Changing a minibinder against a Halobacillus STAS/SEC14 protein

The target is a STAS/SEC14 domain-containing protein from Halobacillus.

Target sequence: MFTFLSSRDASTIVIDIREKLTGHDARMLDDYIQGYFDDDQNFKVLAFVPELNGSTLEGFWEGTKVNLKRWRQFSKFAVVTERALIELGTQAADYLPGLKAQDYKPNQLEEAWNWLIED

Starting binder sequence: SVEDERIAVLNFLKIIIFVAMMAAKYYEESPAKELLREARQKVRELIRLYRELARNPNASEEEIRETLEEAIDLMDEFVRLINEIEAEDQQ

In silico complex, binder last:
């Protein structure tokens, strides 16, 4: 099950992923984006993923495949997870120039929001 | 436009690679070493796809589509491998 959470920033979608997502959940995400963002507006994502495991990875993957045209509008991705990997974003940037993705622990939520609000 | 499609696929690749790297790191201590080696190989192939497309600003619509299809296949395999690692860890 995943749910939409309140966001402190109009351009940031906040979701909580606890279990495997379904095709219904992926359609709900696409409908949410369509309802709040015009085709020329970029959006950011803050995802709470308490555990990153096979089930939540499958959920992430199914949601990612639903509407590829929306990826043009994507700008930043922050993941809050219990076992955030220190410096993963830095290491990934060596391979992926221009990567706008970062992971955070739950006690670093303010850091995640500060980063998301930066342009 | 074709450039919009290229940007969309590049963003898609960046995010799935980031998440794949997270997952591979999360399971790095697993005793299922061969499965983990295979999973890491998929990540390396995804990175190769990203770099090739990023260096090709004149990519055709067919080249972009082929990159996307290969990326989907690689990520499908990566997810399957992570599930297998998880299943072996529970034995």

All structures and outcomes here are computed, and none is measured by experiment.

What happens to binding in the Phe12Tyr/Met21Leu variant? It is predicted to stay put. Both changes lie in the binder's first helix. Tyr12 meets the same target residues as the phenylalanine (Trp61, Thr64, Leu68 and Trp71), while Leu21 keeps the target's Leu88 but loses Ala92. The starting design remains the template, the best design so far.

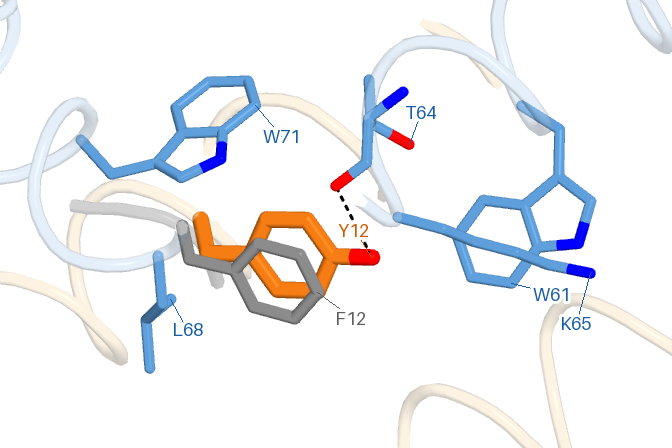
Phe12Tyr beside target Trp61, Thr64, Leu68 and Trp71, with the old side chain gray, the new one orange and the target's residues blue. Throughout, dashed lines are the polar contacts of just the one model drawn; a bond that most other predictions lack is treated as absent in the text.

Which direction does binding move with Met22Leu? Upward, in the prediction. This first-helix residue gives up the target's Val79 but stays among Leu52, Leu85 and Leu88, and nearby binder Val19 reaches target Phe77. A less flexible hydrophobic side chain may settle more readily into this greasy patch. Leu22 joins the template.

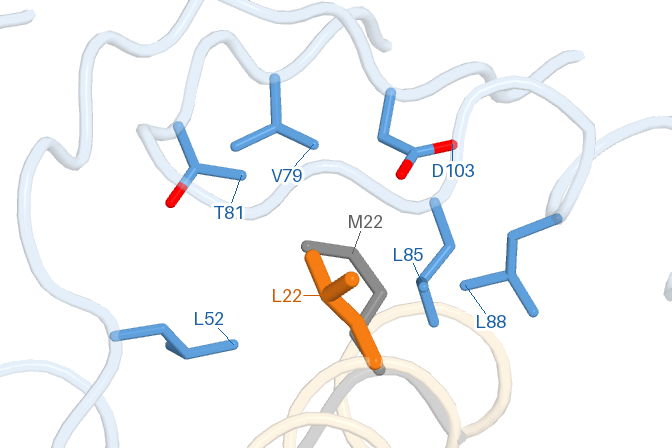
Met22Leu among target Leu52, Val79, Leu85 and Leu88.

If the Asn11Gln/Ile17Arg variant were made, would it lose its grip on the target? No, its predicted grip stays about the same. Asn11 hydrogen-bonds to the backbone of target Trp71, and the longer glutamine also reaches the backbones of Arg72 and Leu99. Arg17, however, abandons the isoleucine's contact with target Leu96. Gain and loss may cancel, and neither change is kept.

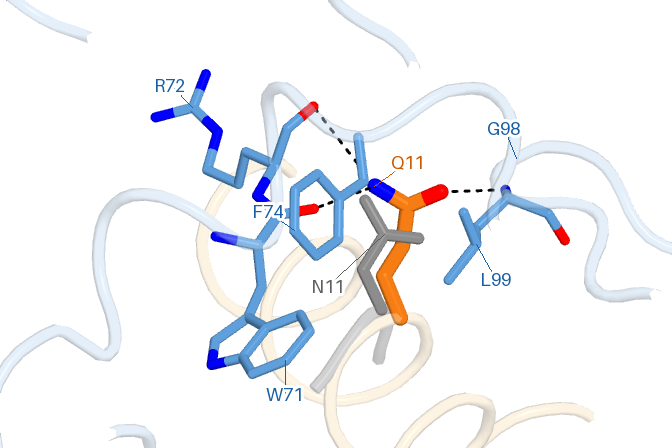
Asn11Gln near target Trp71, Arg72 and Leu99.

Could Tyr26Trp/Asn83Thr boost affinity? No, it likely stays level. The larger ring at 26 keeps the target's Leu52 and Arg83 and adds Glu51. In the binder's third helix, Thr83 loses the asparagine's hydrogen bond to target Glu58 and only grazes Gly54. The template is unchanged.

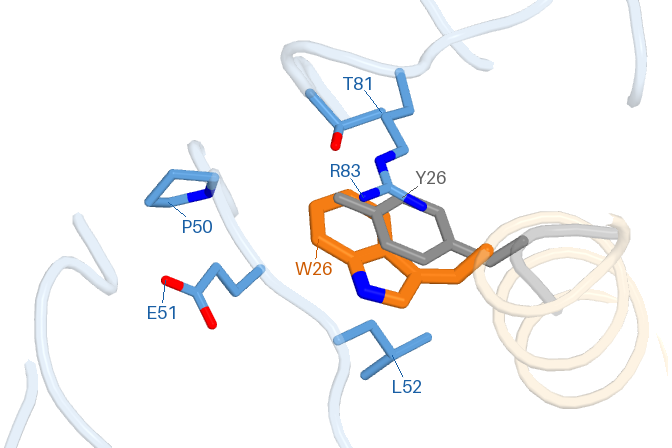
Tyr26Trp beside target Glu51, Leu52 and Arg83.

What happens to binding with Ala8Leu/Leu22Met? It likely holds steady. Leu8, in the first helix, keeps the target's Arg72 but loses Trp71. Met22 regains Val79 and lets go of Leu52 and Leu88. Restoring methionine carries no clear cost in this pairing, so leucine's advantage may depend on its surroundings. The template keeps Ala8 and Leu22.

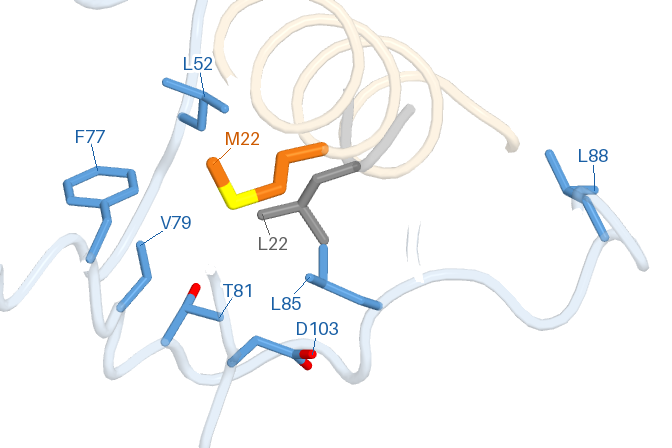
Leu22Met among target Leu52, Val79, Leu85 and Leu88.

Which way does binding move with Ala8Val/Arg51Leu? Nowhere; the prediction stays flat. Val8 trades the target's Trp71 for Leu68. In the second helix, Arg51 lies against target Tyr95 and hydrogen-bonds to its backbone, whereas leucine makes no lasting contact. That bond appears dispensable here, but the pair is not adopted.

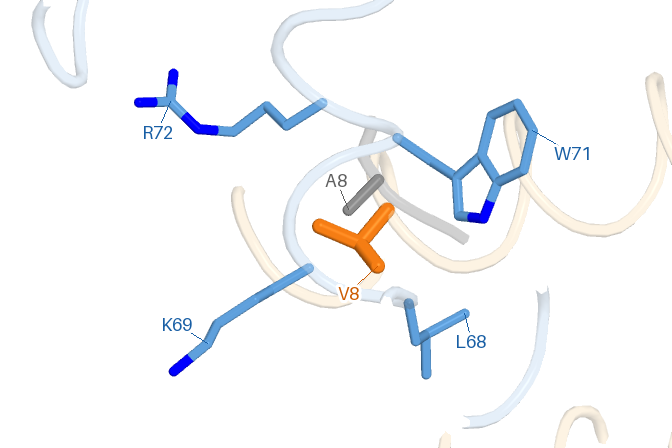
Ala8Val near target Leu68, Trp71 and Arg72.

Would the Leu22Phe variant lose its grip? Yes, its grip is predicted to loosen. The ring retains the target's three leucines and adds Thr81, Ala84 and Asp103, but binder Asn11, Lys14 and Phe18 each lose a contact. Phenylalanine may be too bulky, displacing the first helix even as it touches more of the target. Leu22 stays.

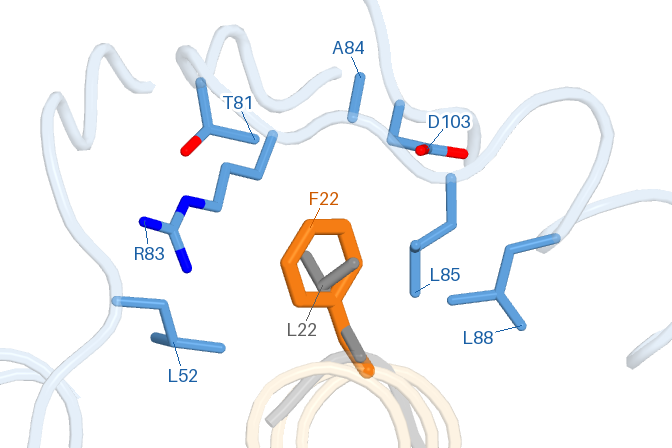
Leu22Phe among target Leu52, Thr81, Ala84, Leu85, Leu88 and Asp103.

Could Leu68Tyr/Ile72Phe strengthen binding? Yes, it likely does. Both changes put rings on the third helix. Binder Tyr68 still rests against the target's own Leu68, while Phe72 keeps target Trp61 and adds Lys65. Binder Asp4 also gains a salt bridge to target Arg72, though binder Phe12 loses some packing. Broad aromatic faces may cover this target helix better, but neither change can be credited alone. Both enter the template.

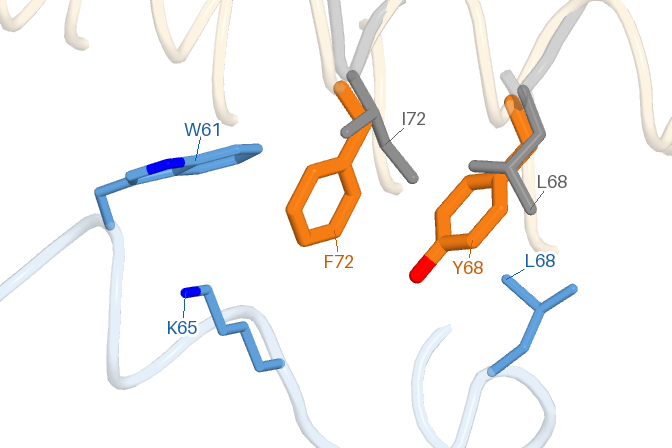
Leu68Tyr and Ile72Phe facing target Trp61, Lys65 and Leu68.

What happens to binding in the Ile15Val variant? It likely stays put. Valine is one carbon smaller, yet it touches the same aromatic cluster of target Phe60, Trp71, Phe74 and Phe77. Either branched side chain seems adequate, and the template keeps isoleucine.

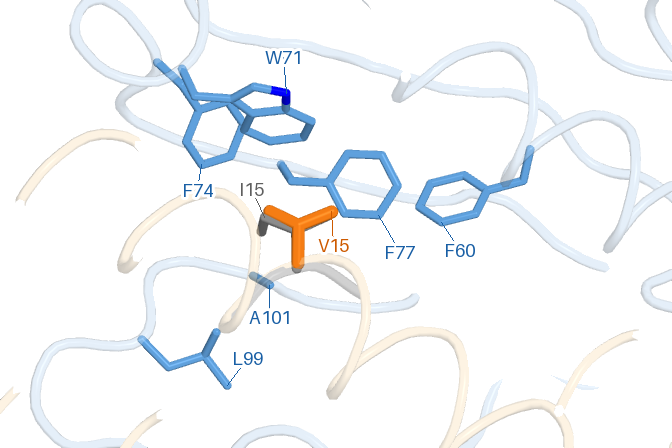
Ile15Val against target Phe60, Trp71, Phe74 and Phe77.

Which direction does binding move with Asp4Ile? Neither way, by prediction. Near the start of the first helix, isoleucine still leans on target Arg72 but cannot form the aspartate's salt bridge. This suggests the charge pair contributes little, as is common where water competes for the charges. Asp4 remains.

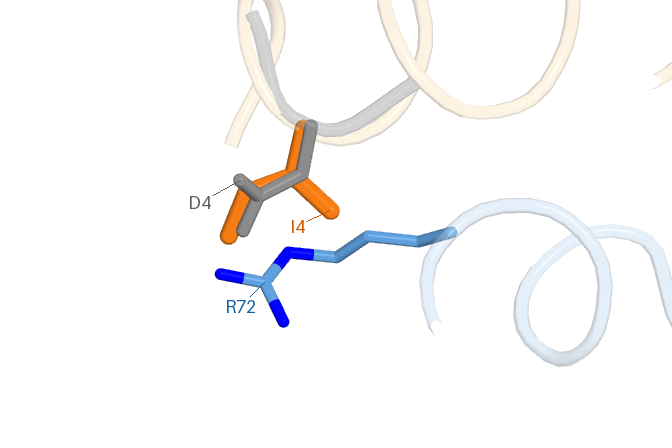
Asp4Ile beside target Arg72.

Would the Ile16Met/Phe18Tyr variant lose its hold on the target? No, its predicted hold is about the same. Ile16 only brushes the target, whereas methionine settles against Phe60, Trp61 and Trp71. Tyr18 stays on the target's strands, losing Val79 but adding Gly89, Leu99 and hydrogen bonds to Asp103. The extra contacts do not explain the flat result, and the template stands.

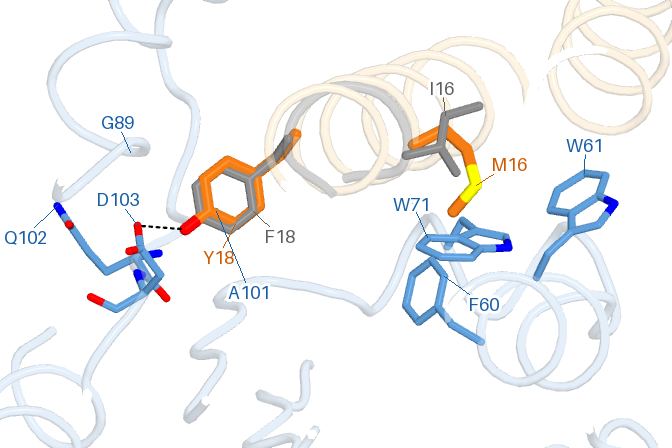
Ile16Met and Phe18Tyr near target Phe60, Trp61, Trp71, Gly89 and Asp103.

Could Ile15Val/Ile17Thr/Tyr26Lys raise affinity? Yes, it likely raises it. Val15 keeps the aromatic cluster, and the smaller, more polar Thr17 still touches target Leu96. Lys26 leaves target Arg83 and hydrogen-bonds to the backbone of Leu52, where a carbonyl oxygen can accept a bond from its amino group. Since Ile15Val alone is neutral, the gain probably comes from the other changes or from the combination. All three join the template.

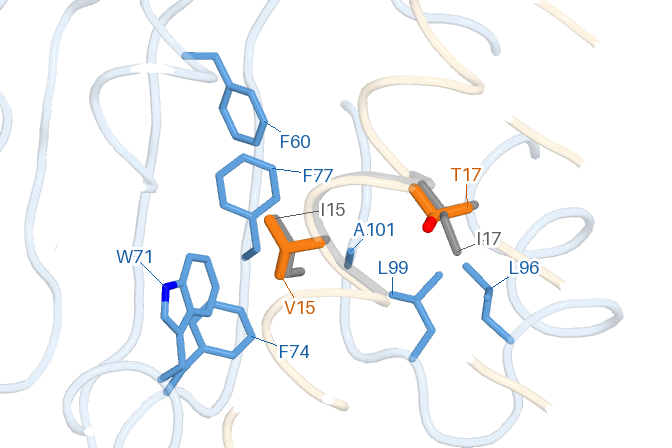
Ile15Val and Ile17Thr near target Phe60, Trp71, Phe74, Phe77 and Leu96.

What happens to binding with Asn11Arg/Val19Leu? It likely goes down. Arg11 shifts a backbone hydrogen bond from target Trp71 to Arg72 and stops packing against Phe74. Leu19 keeps target Phe60 but loses Phe77, and binder Val15 slips off Phe60. The larger side chains may unseat the helix from the aromatic cluster, though either could be responsible. Both are dropped.

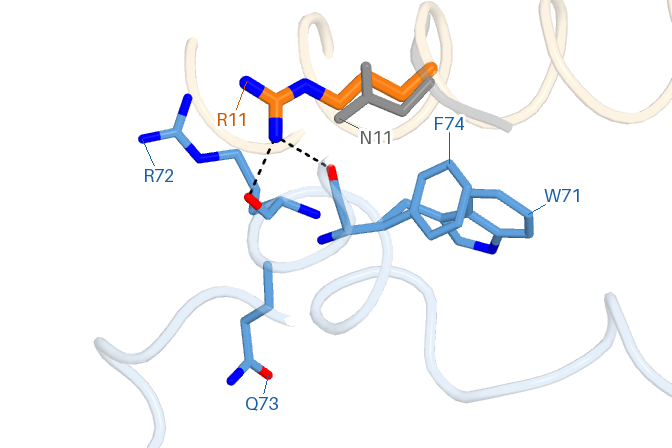
Asn11Arg beside target Trp71, Arg72 and Phe74.

Which way does binding move with Lys14Glu/Asn83Gln? Upward, according to the model. Glu14 keeps target Leu99 and moves from the backbone of Gly98 to that of Lys100, where a negative charge may be more welcome than a positive one. Asn83 merely rests against target Gly54 in this template, while the longer glutamine hydrogen-bonds to that backbone and to Glu58. Either could drive the gain, and the template takes both.

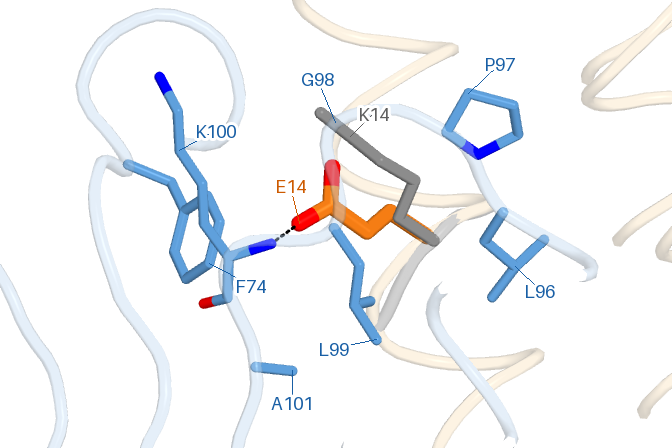
Lys14Glu along target Gly98, Leu99 and Lys100.

Would the Asp73Glu/Glu86Gln variant lose its grip? No, it is expected to hold about as well. Position 73, in the third helix, has no persistent target contact with either acid. Gln86 keeps the glutamate's hydrogen bond to the backbone of target Gly54, so that bond seems not to need a charge. The template is unchanged.

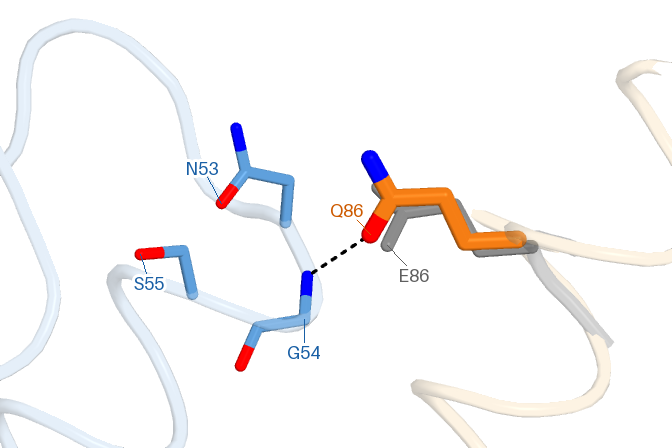
Glu86Gln near target Asn53, Gly54 and Ser55.

Could Ala8Leu/Lys26Glu boost binding? No, it likely reduces it. Leu8 adds target Lys69, but binder Ile7 and Val9 lose their contacts. Glu26 gains a salt bridge to target Arg83 while giving up both packing and the backbone bond at Leu52. Leu8 is tolerated in its earlier pairing, which casts suspicion on Glu26, although the template differs and neither change is tested alone. Neither is kept.

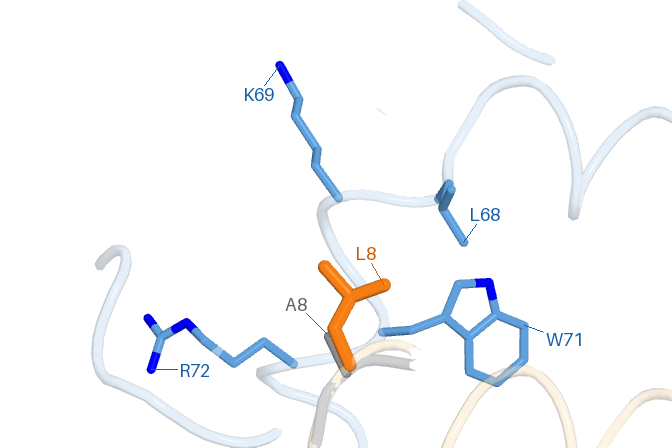
Ala8Leu beside target Leu68, Lys69, Trp71 and Arg72.

The best design overall carries Lys14Glu/Ile15Val/Ile17Thr/Met22Leu/Tyr26Lys/Leu68Tyr/Ile72Phe/Asn83Gln. It is predicted to bind far better than the starting design, with a confidently modelled interface.

Final binder sequence: SVEDERIAVLNFLEVITFVAMLAAKKYEESPAKELLREARQKVRELIRLYRELARNPNASEEEIRETYEEAFDLMDEFVRLIQEIEAEDQQ

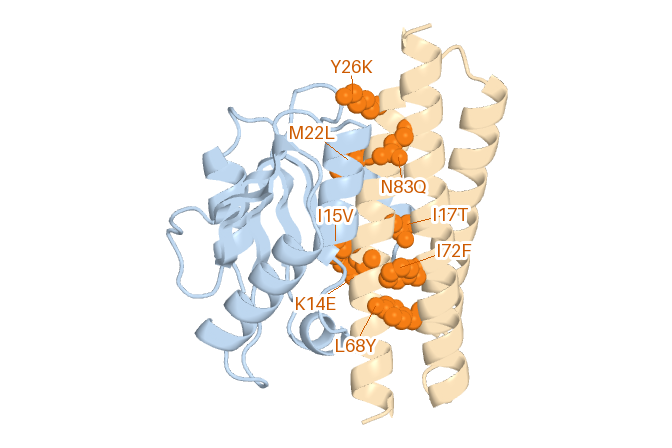
The final complex, with the target pale blue, the binder pale orange and the side chains that differ from the start shown as orange spheres.

The predictions favor a hydrophobic face on the binder's first helix: aromatics at 12 and 18, small branched residues at 15 and 19 against the target's phenylalanines, and leucine, or perhaps methionine, at 22. On the third helix they favor Tyr68 and Phe72 together over target Leu68, Trp61 and Lys65, while binder Phe78, Val79 and Ile82, never varied, cover target Leu57. Around this core they favor polar side chains that reach the target's backbone, namely Asn11, Glu14, Lys26 and Gln83, with threonine accepted at 17. The last four are supported only in combinations.

The predictions argue against phenylalanine at 22 and against the pairs Arg11 with Leu19 and Leu8 with Glu26. On this target, more bulk or an extra salt bridge does not by itself bring better predicted binding.